Side-chain replacements in a minibinder for an AraC-type DNA-binding protein

The target is an AraC-type DNA-binding protein from Prevotella sp. tc2-28.

Target sequence, possibly a single domain of the protein: MCICTHKLSINCNMFSLVPIHFTEHHDVGFYASQLCITPRYLSQIAREVSGRTVVDYINQMLLMETSYLLQQTSLPIADIAVRLHFSETASLTRFFTRMKGVNPREFRKGR

Starting minibinder: QFFSNMSSPEYRELKEEFERAVDAGDARKLLRVWRRAYEIMGPDDFIEFMGETFPRFMEIVFNQ

Here is the predicted structure of the unmutated complex.
């Protein structure tokens, strides 16, 4: 379903979609398609309105959810990767290490 | 900025729950509030709710 294309509505609509879909859809292309605009235009709007890219928001949401699951559950890292729709455990590990500076196993142990 | 013309008791309840989740730093509760809002609000009402709550959430998330 396509949503309104006004710049402020587009930005608010994007922020409405990210919290709902971020665990299943990590790419800006999904969100742009839901809004019936190009990924380039969506990224332009996000920067103009908020000063941050759509990818920044998606990654912060994924980081937050990953950190929560590492700290508050005993789920194996592989199961976290499946739950958050990373293509493989290594993809989650690389993402988390890039964002937090420590791998998921060390984060869970030291936190 | 959204105002009290979002007058539904459900809006007020969700906003209050959002504020409590922010105060507690409970990421899963924050997301649950938004998912519940998405399910029960019409599209325009949900956009208004997100416009009020999302900047506050992102300030906290990017300051963590």
């Amino acid at each position: 379903m396509c949503i309104c294309t006004h710049k402020l509505s587009i930005n608010c609509n994007m922020f409405s979609l990210v919290p709902i879909h971020f665990t299943e859809h990590h790419d800006v292309g999904f969100y742009a398609s839901q809004l019936c605009i190009t990924p380039r235009y969506l990224s332009q709007i996000a920067r103009e309105v908020s000063g941050r890219t759509v990818v920044d928001y998606i990654n912060q949401m994924l980081l937050m959810e990953t950190s929560y699951l590492l700290q508050q559950t005993s789920l194996p890292i592989a199961d976290i990767a499946v739950r958050l729709h990373f293509s493989e455990t290594a993809s989650l590990t690389r993402f988390f290490t890039r964002m937090k500076g420590v791998n998921p196993r060390e984060f869970r142990k030291g936190r | 900025q959204f105002f009290s013309n979002m007058s539904s008791p459900e809006y007020r309840e969700l906003k209050e729950e959002f504020e409590r989740a922010v105060d507690a730093g409970d990421a899963r509760k924050l997301l649950r509030v938004w998912r519940r809002a998405y399910e029960i609000m019409g599209p325009d009402d949900f956009i208004e709710f997100m416009g009020e709550t999302f900047p506050r959430f992102m300030e906290i998330v990017f300051n963590q």

Nothing here has been measured at the bench: the structures and all effects on binding are a model's predictions.

We begin with V61L, which comes out ahead in the prediction. On the binder's third helix, Val61 rests against the target's Gln60 alone, whereas leucine also reaches Met61 and Met64. The binder's Gln64 gains hydrogen bonds to Gln60 and touches Met64 as well. The longer side chain probably covers the nonpolar methionines better. This candidate becomes the parent, the design on which further replacements are made.

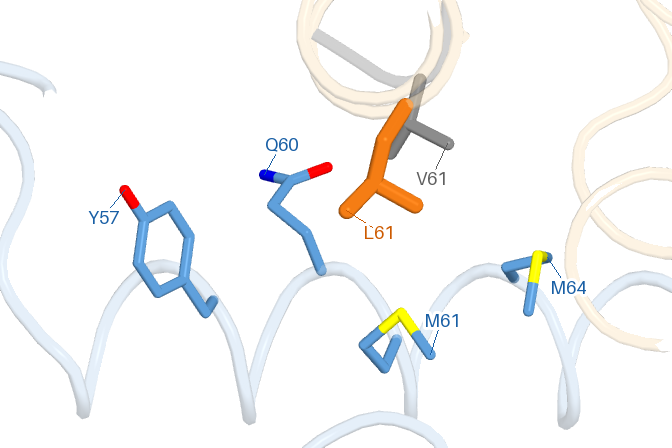
V61L beside target Tyr57, Gln60, Met61 and Met64, with the old side chain gray, the new one orange and target residues blue. Throughout, dashed lines are the polar contacts of just the one model drawn; the text follows the consensus of the predictions, so the two can differ.

L31V, on the second helix, comes out about level, so the parent stays. Leu31 lies against the target's Pro19, Phe22 and Met61; valine gives up Phe22 and picks up Met64. A smaller hydrophobic side chain seems an acceptable fit for this nonpolar patch.

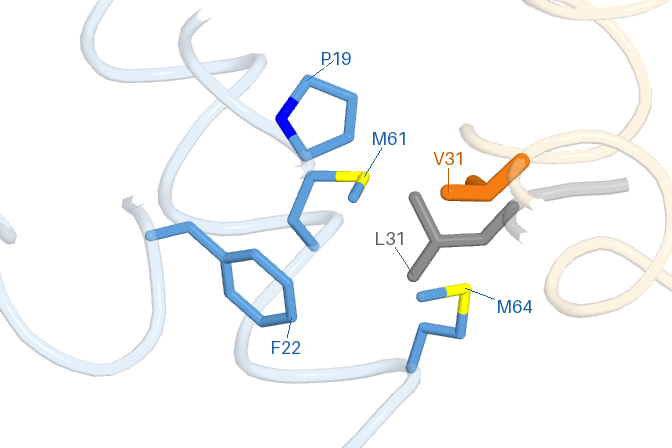
L31V with target Pro19, Phe22, Met61 and Met64.

With R28N, the prediction puts the candidate behind the parent. Arg28, on the binder's second helix, leans on the target's Met64 and Tyr68 and forms a salt bridge with Glu65. Asparagine keeps the packing but, being short and neutral, cannot make the charge pair, which is a likely source of the setback.

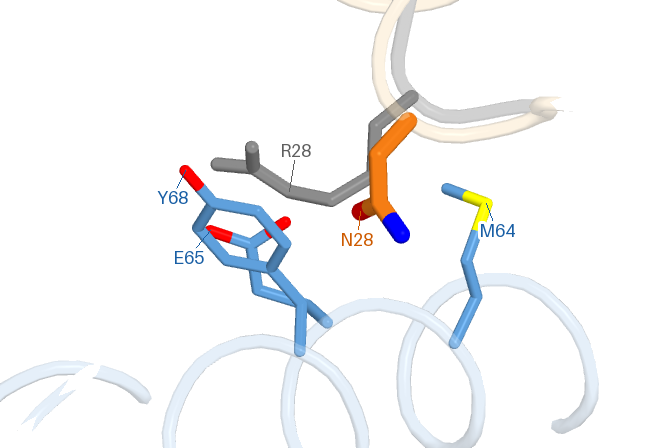
R28N with target Met64, Glu65 and Tyr68.

F62Q falls far behind in the prediction. Near the end of the third helix, the parent's Phe62 spreads its ring across the target's Arg52, Asp56, Tyr57 and Gln60. With glutamine, the model cannot place the binder reliably, so we have no new contacts to inspect. Presumably a flexible amide is a poor substitute for that broad, flat surface.

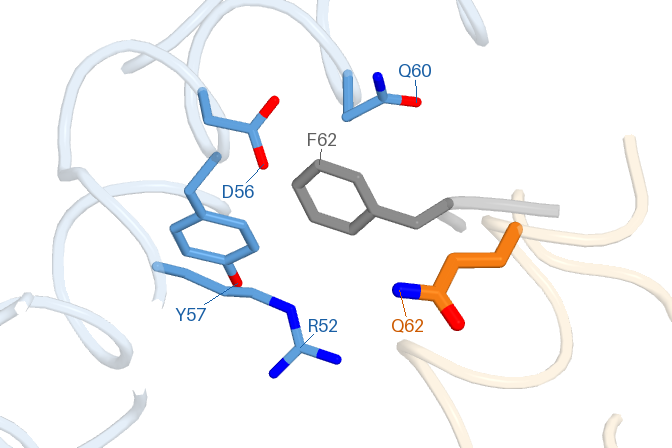
The site of F62Q, with target Arg52, Asp56, Tyr57 and Gln60.

One turn earlier on that helix, M58W comes out behind. The binder's Met58 touches target Arg52 and Tyr57, and tryptophan keeps both while adding Phe15 and Ser50. The binder's Gln64, however, loses a hydrogen bond to target Gln60. The bulky ring may disturb the fit nearby; touching more of the target does not guarantee a better prediction.

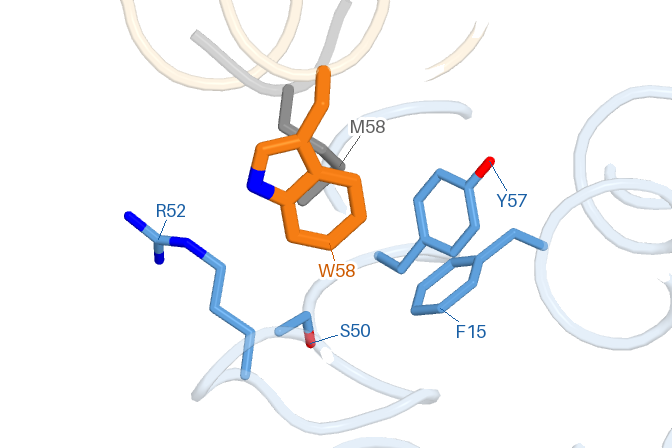
M58W among target Phe15, Ser50, Arg52 and Tyr57.

For R28Q+L31F+D44E, the prediction is essentially unchanged, and we keep the parent. The binder's Gln28 trades the salt bridge for a hydrogen bond to the backbone of target Met64. Its Phe31 retains leucine's partners and adds Met64, while position 44 has no lasting contact before or after. Hydrogen bonds from binder Arg35 and Gln64 disappear, so gains and losses may be cancelling.

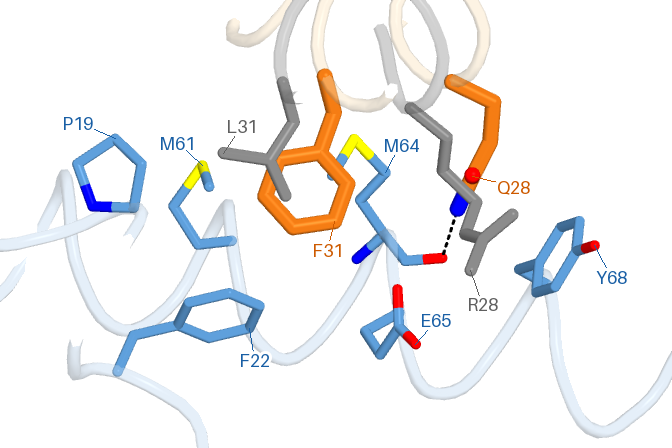
L31F and R28Q with target Pro19, Phe22, Met61, Met64, Glu65 and Tyr68.

E19D+A27I+F54I moves ahead in the prediction, and all three replacements enter the new parent. Binder position 19, on the first helix, stays out of the interface. Ile27 meets target Met64 as alanine does, but has more nonpolar surface to offer. On the third helix, Ile54 keeps target Phe15 and exchanges Tyr57 for Cys12, while binder Trp34 and Met58 now also reach Phe15. Closer packing around that ring could explain the gain, though we cannot credit any one replacement.

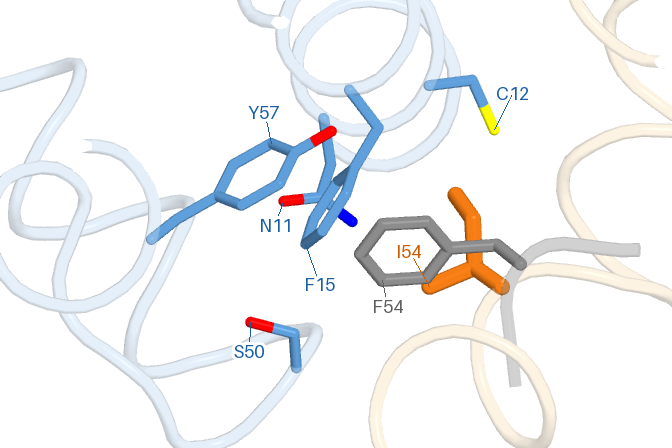
F54I with target Asn11, Cys12, Phe15, Ser50 and Tyr57.

Against this parent, I47V+L61E+F62N lands far behind. The binder's Val47 holds target Cys12 but lets go of Ser9. Its Glu61 and Asn62 make no sustained contact, abandoning the surface around target Gln60 that leucine and phenylalanine cover, and the whole binder shifts. Making these neighbouring hydrophobic positions polar is the likeliest cause, although the replacements are not tested separately.

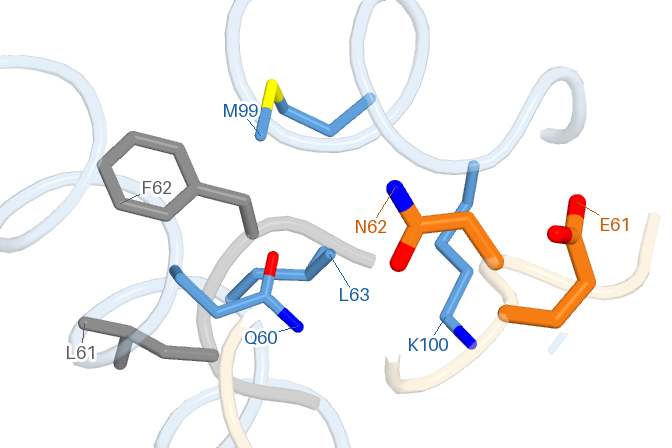
L61E and F62N, with the old binder laid onto the new pose, near target Gln60, Leu63, Met99 and Lys100.

F62W also comes out far behind in the prediction. Tryptophan keeps phenylalanine's contacts with target Arg52, Asp56 and Gln60 and adds Tyr57. Elsewhere, binder Ile47, Met50 and Leu61 lose touch with target Ser9, Phe15 and Met61, respectively. In this sequence the larger ring may unsettle the third helix, but the contacts hardly account for so large a drop.

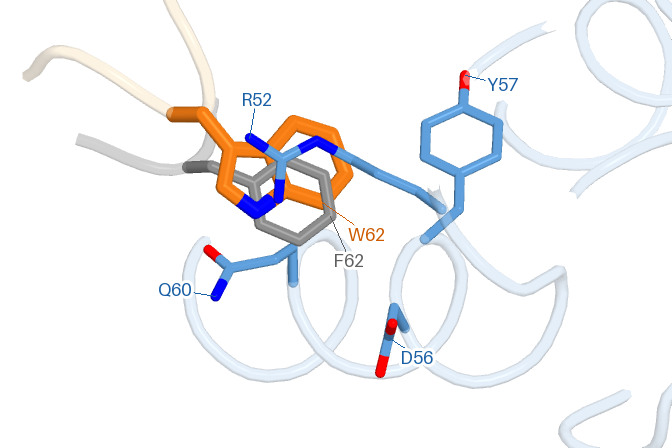
F62W against target Arg52, Asp56, Tyr57 and Gln60.

L31N leaves the candidate far behind the parent. The binder's Leu31 sits against target Pro19 and Met61, whereas asparagine only grazes these and Met64. Since valine is tolerated here, as is phenylalanine in a combination, polarity looks more to blame than size. An amide gives up favourable contact with water when buried, and these side chains offer little in return.

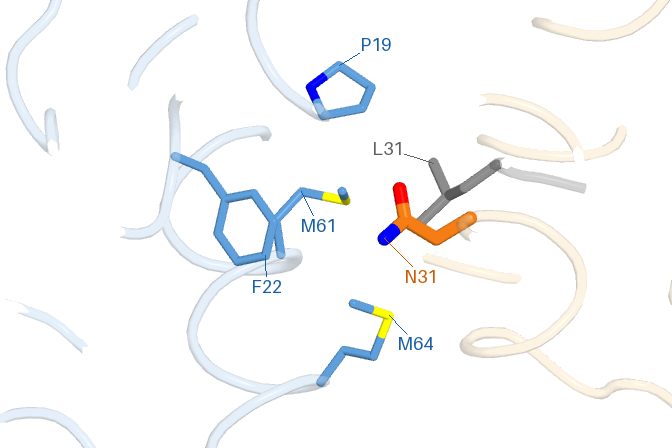
L31N with target Pro19, Phe22, Met61 and Met64.

The prediction places R20E+G42S+L61A far behind, with no trustworthy arrangement of the complex. In the parent, neither Arg20 on the first helix nor Gly42 in a loop steadily engages the target, while Leu61 nestles among target Tyr57, Gln60, Met61 and Met64. Cutting that leucine back to a methyl group is the natural suspect, though the other replacements could act through charge or loop shape.

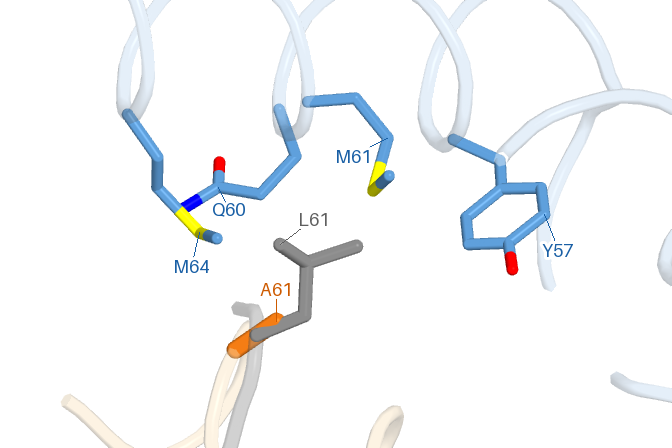
The site of L61A, with target Tyr57, Gln60, Met61 and Met64.

R28Y+F62Q likewise ends up far behind, and again the binder's placement is uncertain. It removes both the arginine that pairs with target Glu65 and the ring that covers target Arg52, Asp56 and Gln60. F62Q alone has a similar effect on the earlier parent, so we learn little about tyrosine at position 28.

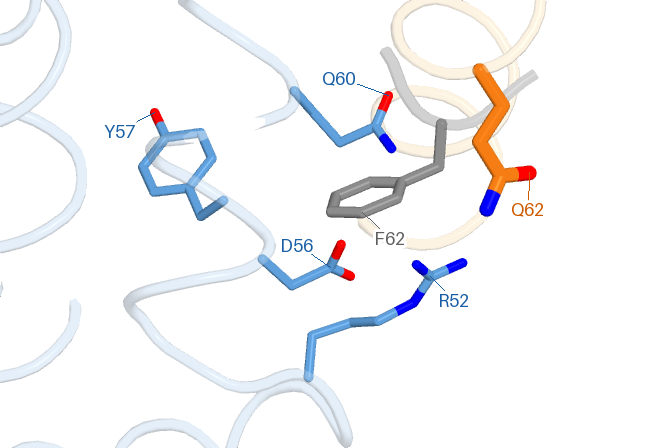
The site of F62Q beside target Arg52, Asp56, Tyr57 and Gln60.

P9S+I27A+I54F comes out behind in the prediction. Binder position 9 has no regular partner on the target either way, and the other replacements restore starting residues. Ala27 still touches target Met64, and Phe54 keeps target Phe15 but loses Cys12. This supports a contribution from one or both isoleucines, without separating them or excluding an effect of the serine.

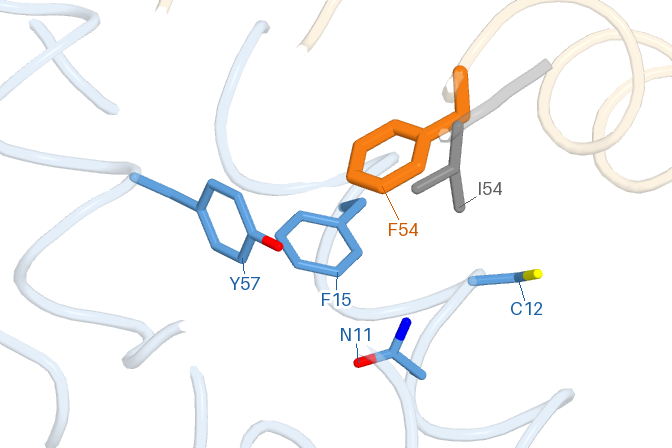
I54F with target Asn11, Cys12, Phe15 and Tyr57.

R35K+I47F+I54V roughly ties with the parent and is not carried forward. The binder's Lys35 makes a hydrogen bond to the backbone of target Ile20 in place of arginine's packing. At binder position 47, phenylalanine leaves target Ser9 and Cys12 for Leu8, Asn13, Ser16 and Leu17, and at 54, valine retains only Phe15. The binder settles into a different position, apparently about as favourable as the old one.

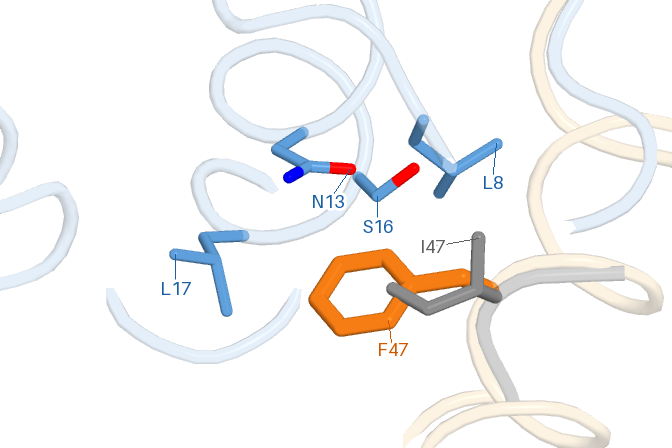
I47F, with the old binder laid onto the new pose, beside target Leu8, Asn13, Ser16 and Leu17.

With F62Y, the candidate drops behind in the prediction. Tyrosine stays against target Arg52 and Gln60 and forms hydrogen bonds to Asp56 and the backbone of Tyr57. Meanwhile, binder Trp34 and Met50 come away from target Phe15, and binder Ile54 from Cys12. The new hydrogen bonds may not repay that lost hydrophobic packing.

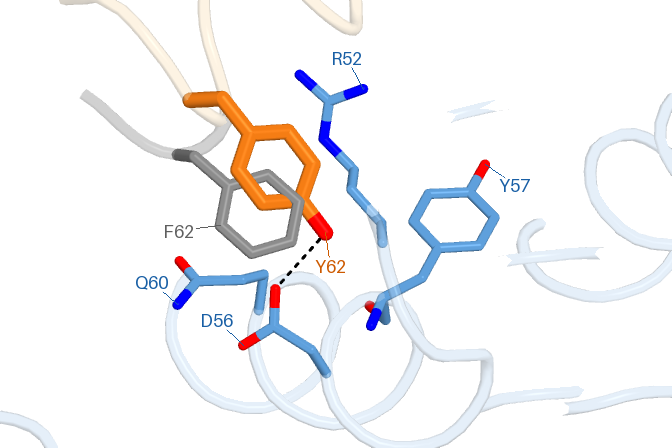
F62Y with target Arg52, Asp56, Tyr57 and Gln60.

R28W+F46I comes out neither ahead nor behind, leaving the parent in place. The binder's Trp28 forgoes target Glu65 and Tyr68 to lie on Phe22, Met61 and Met64. Its Ile46 loses phenylalanine's contact with target Ser16, while its Tyr38 gains hydrogen bonds to target Cys12 and Asn13. The salt bridge therefore seems dispensable when other contacts compensate.

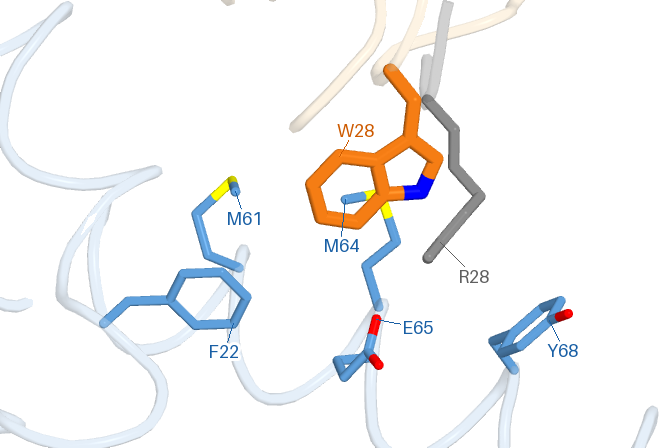
R28W among target Phe22, Met61, Met64, Glu65 and Tyr68.

Y38H+F62W comes out far ahead in the prediction and becomes the parent. On the binder's second helix, Tyr38 only brushes target Ser16, and histidine has no persistent contact. The binder's Trp62 covers target Arg52, Asp56 and Gln60 and adds Tyr57, as it does with F62W alone. This time, though, the other contacts survive, and binder Phe57, Met58 and Gln64 newly reach target Phe15, Ser50 and Leu63, respectively. Only His38 separates this candidate from the one with F62W alone, so it matters greatly when tryptophan is present. Perhaps the smaller residue lets the binder settle around the larger ring, but the contacts do not establish that, and Y38H is never tried by itself.

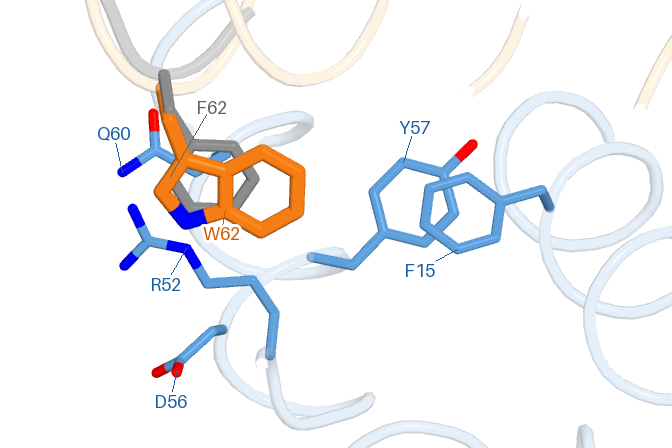
F62W with target Phe15, Arg52, Asp56, Tyr57 and Gln60.

That candidate is the best overall, far ahead of the start in the prediction and with a confidently modelled interface. It carries E19D+A27I+Y38H+F54I+V61L+F62W.

Final sequence: QFFSNMSSPEYRELKEEFDRAVDAGDIRKLLRVWRRAHEIMGPDDFIEFMGETIPRFMEILWNQ

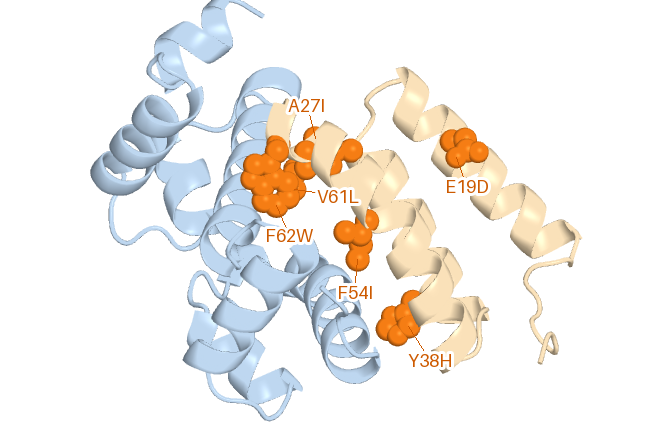
The whole final complex, with the target pale blue, the binder pale orange and side chains that differ from the start as orange spheres.

So what does this target want from a binder? The predictions favor a largely hydrophobic face on the second and third helices, anchored at binder positions 31, 61 and 62. Position 31 needs a nonpolar side chain against target Pro19 and Met61. At 61, leucine is preferred, long enough to reach past target Gln60 to Met61. Position 62 calls for an aromatic ring across target Arg52, Asp56, Tyr57 and Gln60: phenylalanine when the binder has Tyr38 or, better still, tryptophan together with His38.

Around those anchors, the predictions favor enclosing target Phe15 with binder Trp34, Met50, Ile54, Phe57 and Met58. Isoleucines at 27 and 54 are supported jointly, and the binder's Arg28 is a useful, though replaceable, partner for target Glu65. They argue against polar side chains such as amides or acids at the anchors, probably alanine at 61, and also asparagine at 28, tryptophan at 58 and tyrosine at 62. Extra bulk or a new hydrogen bond is best judged by what happens across the rest of the interface, since the same ring can fall far behind in one sequence and come out far ahead in another.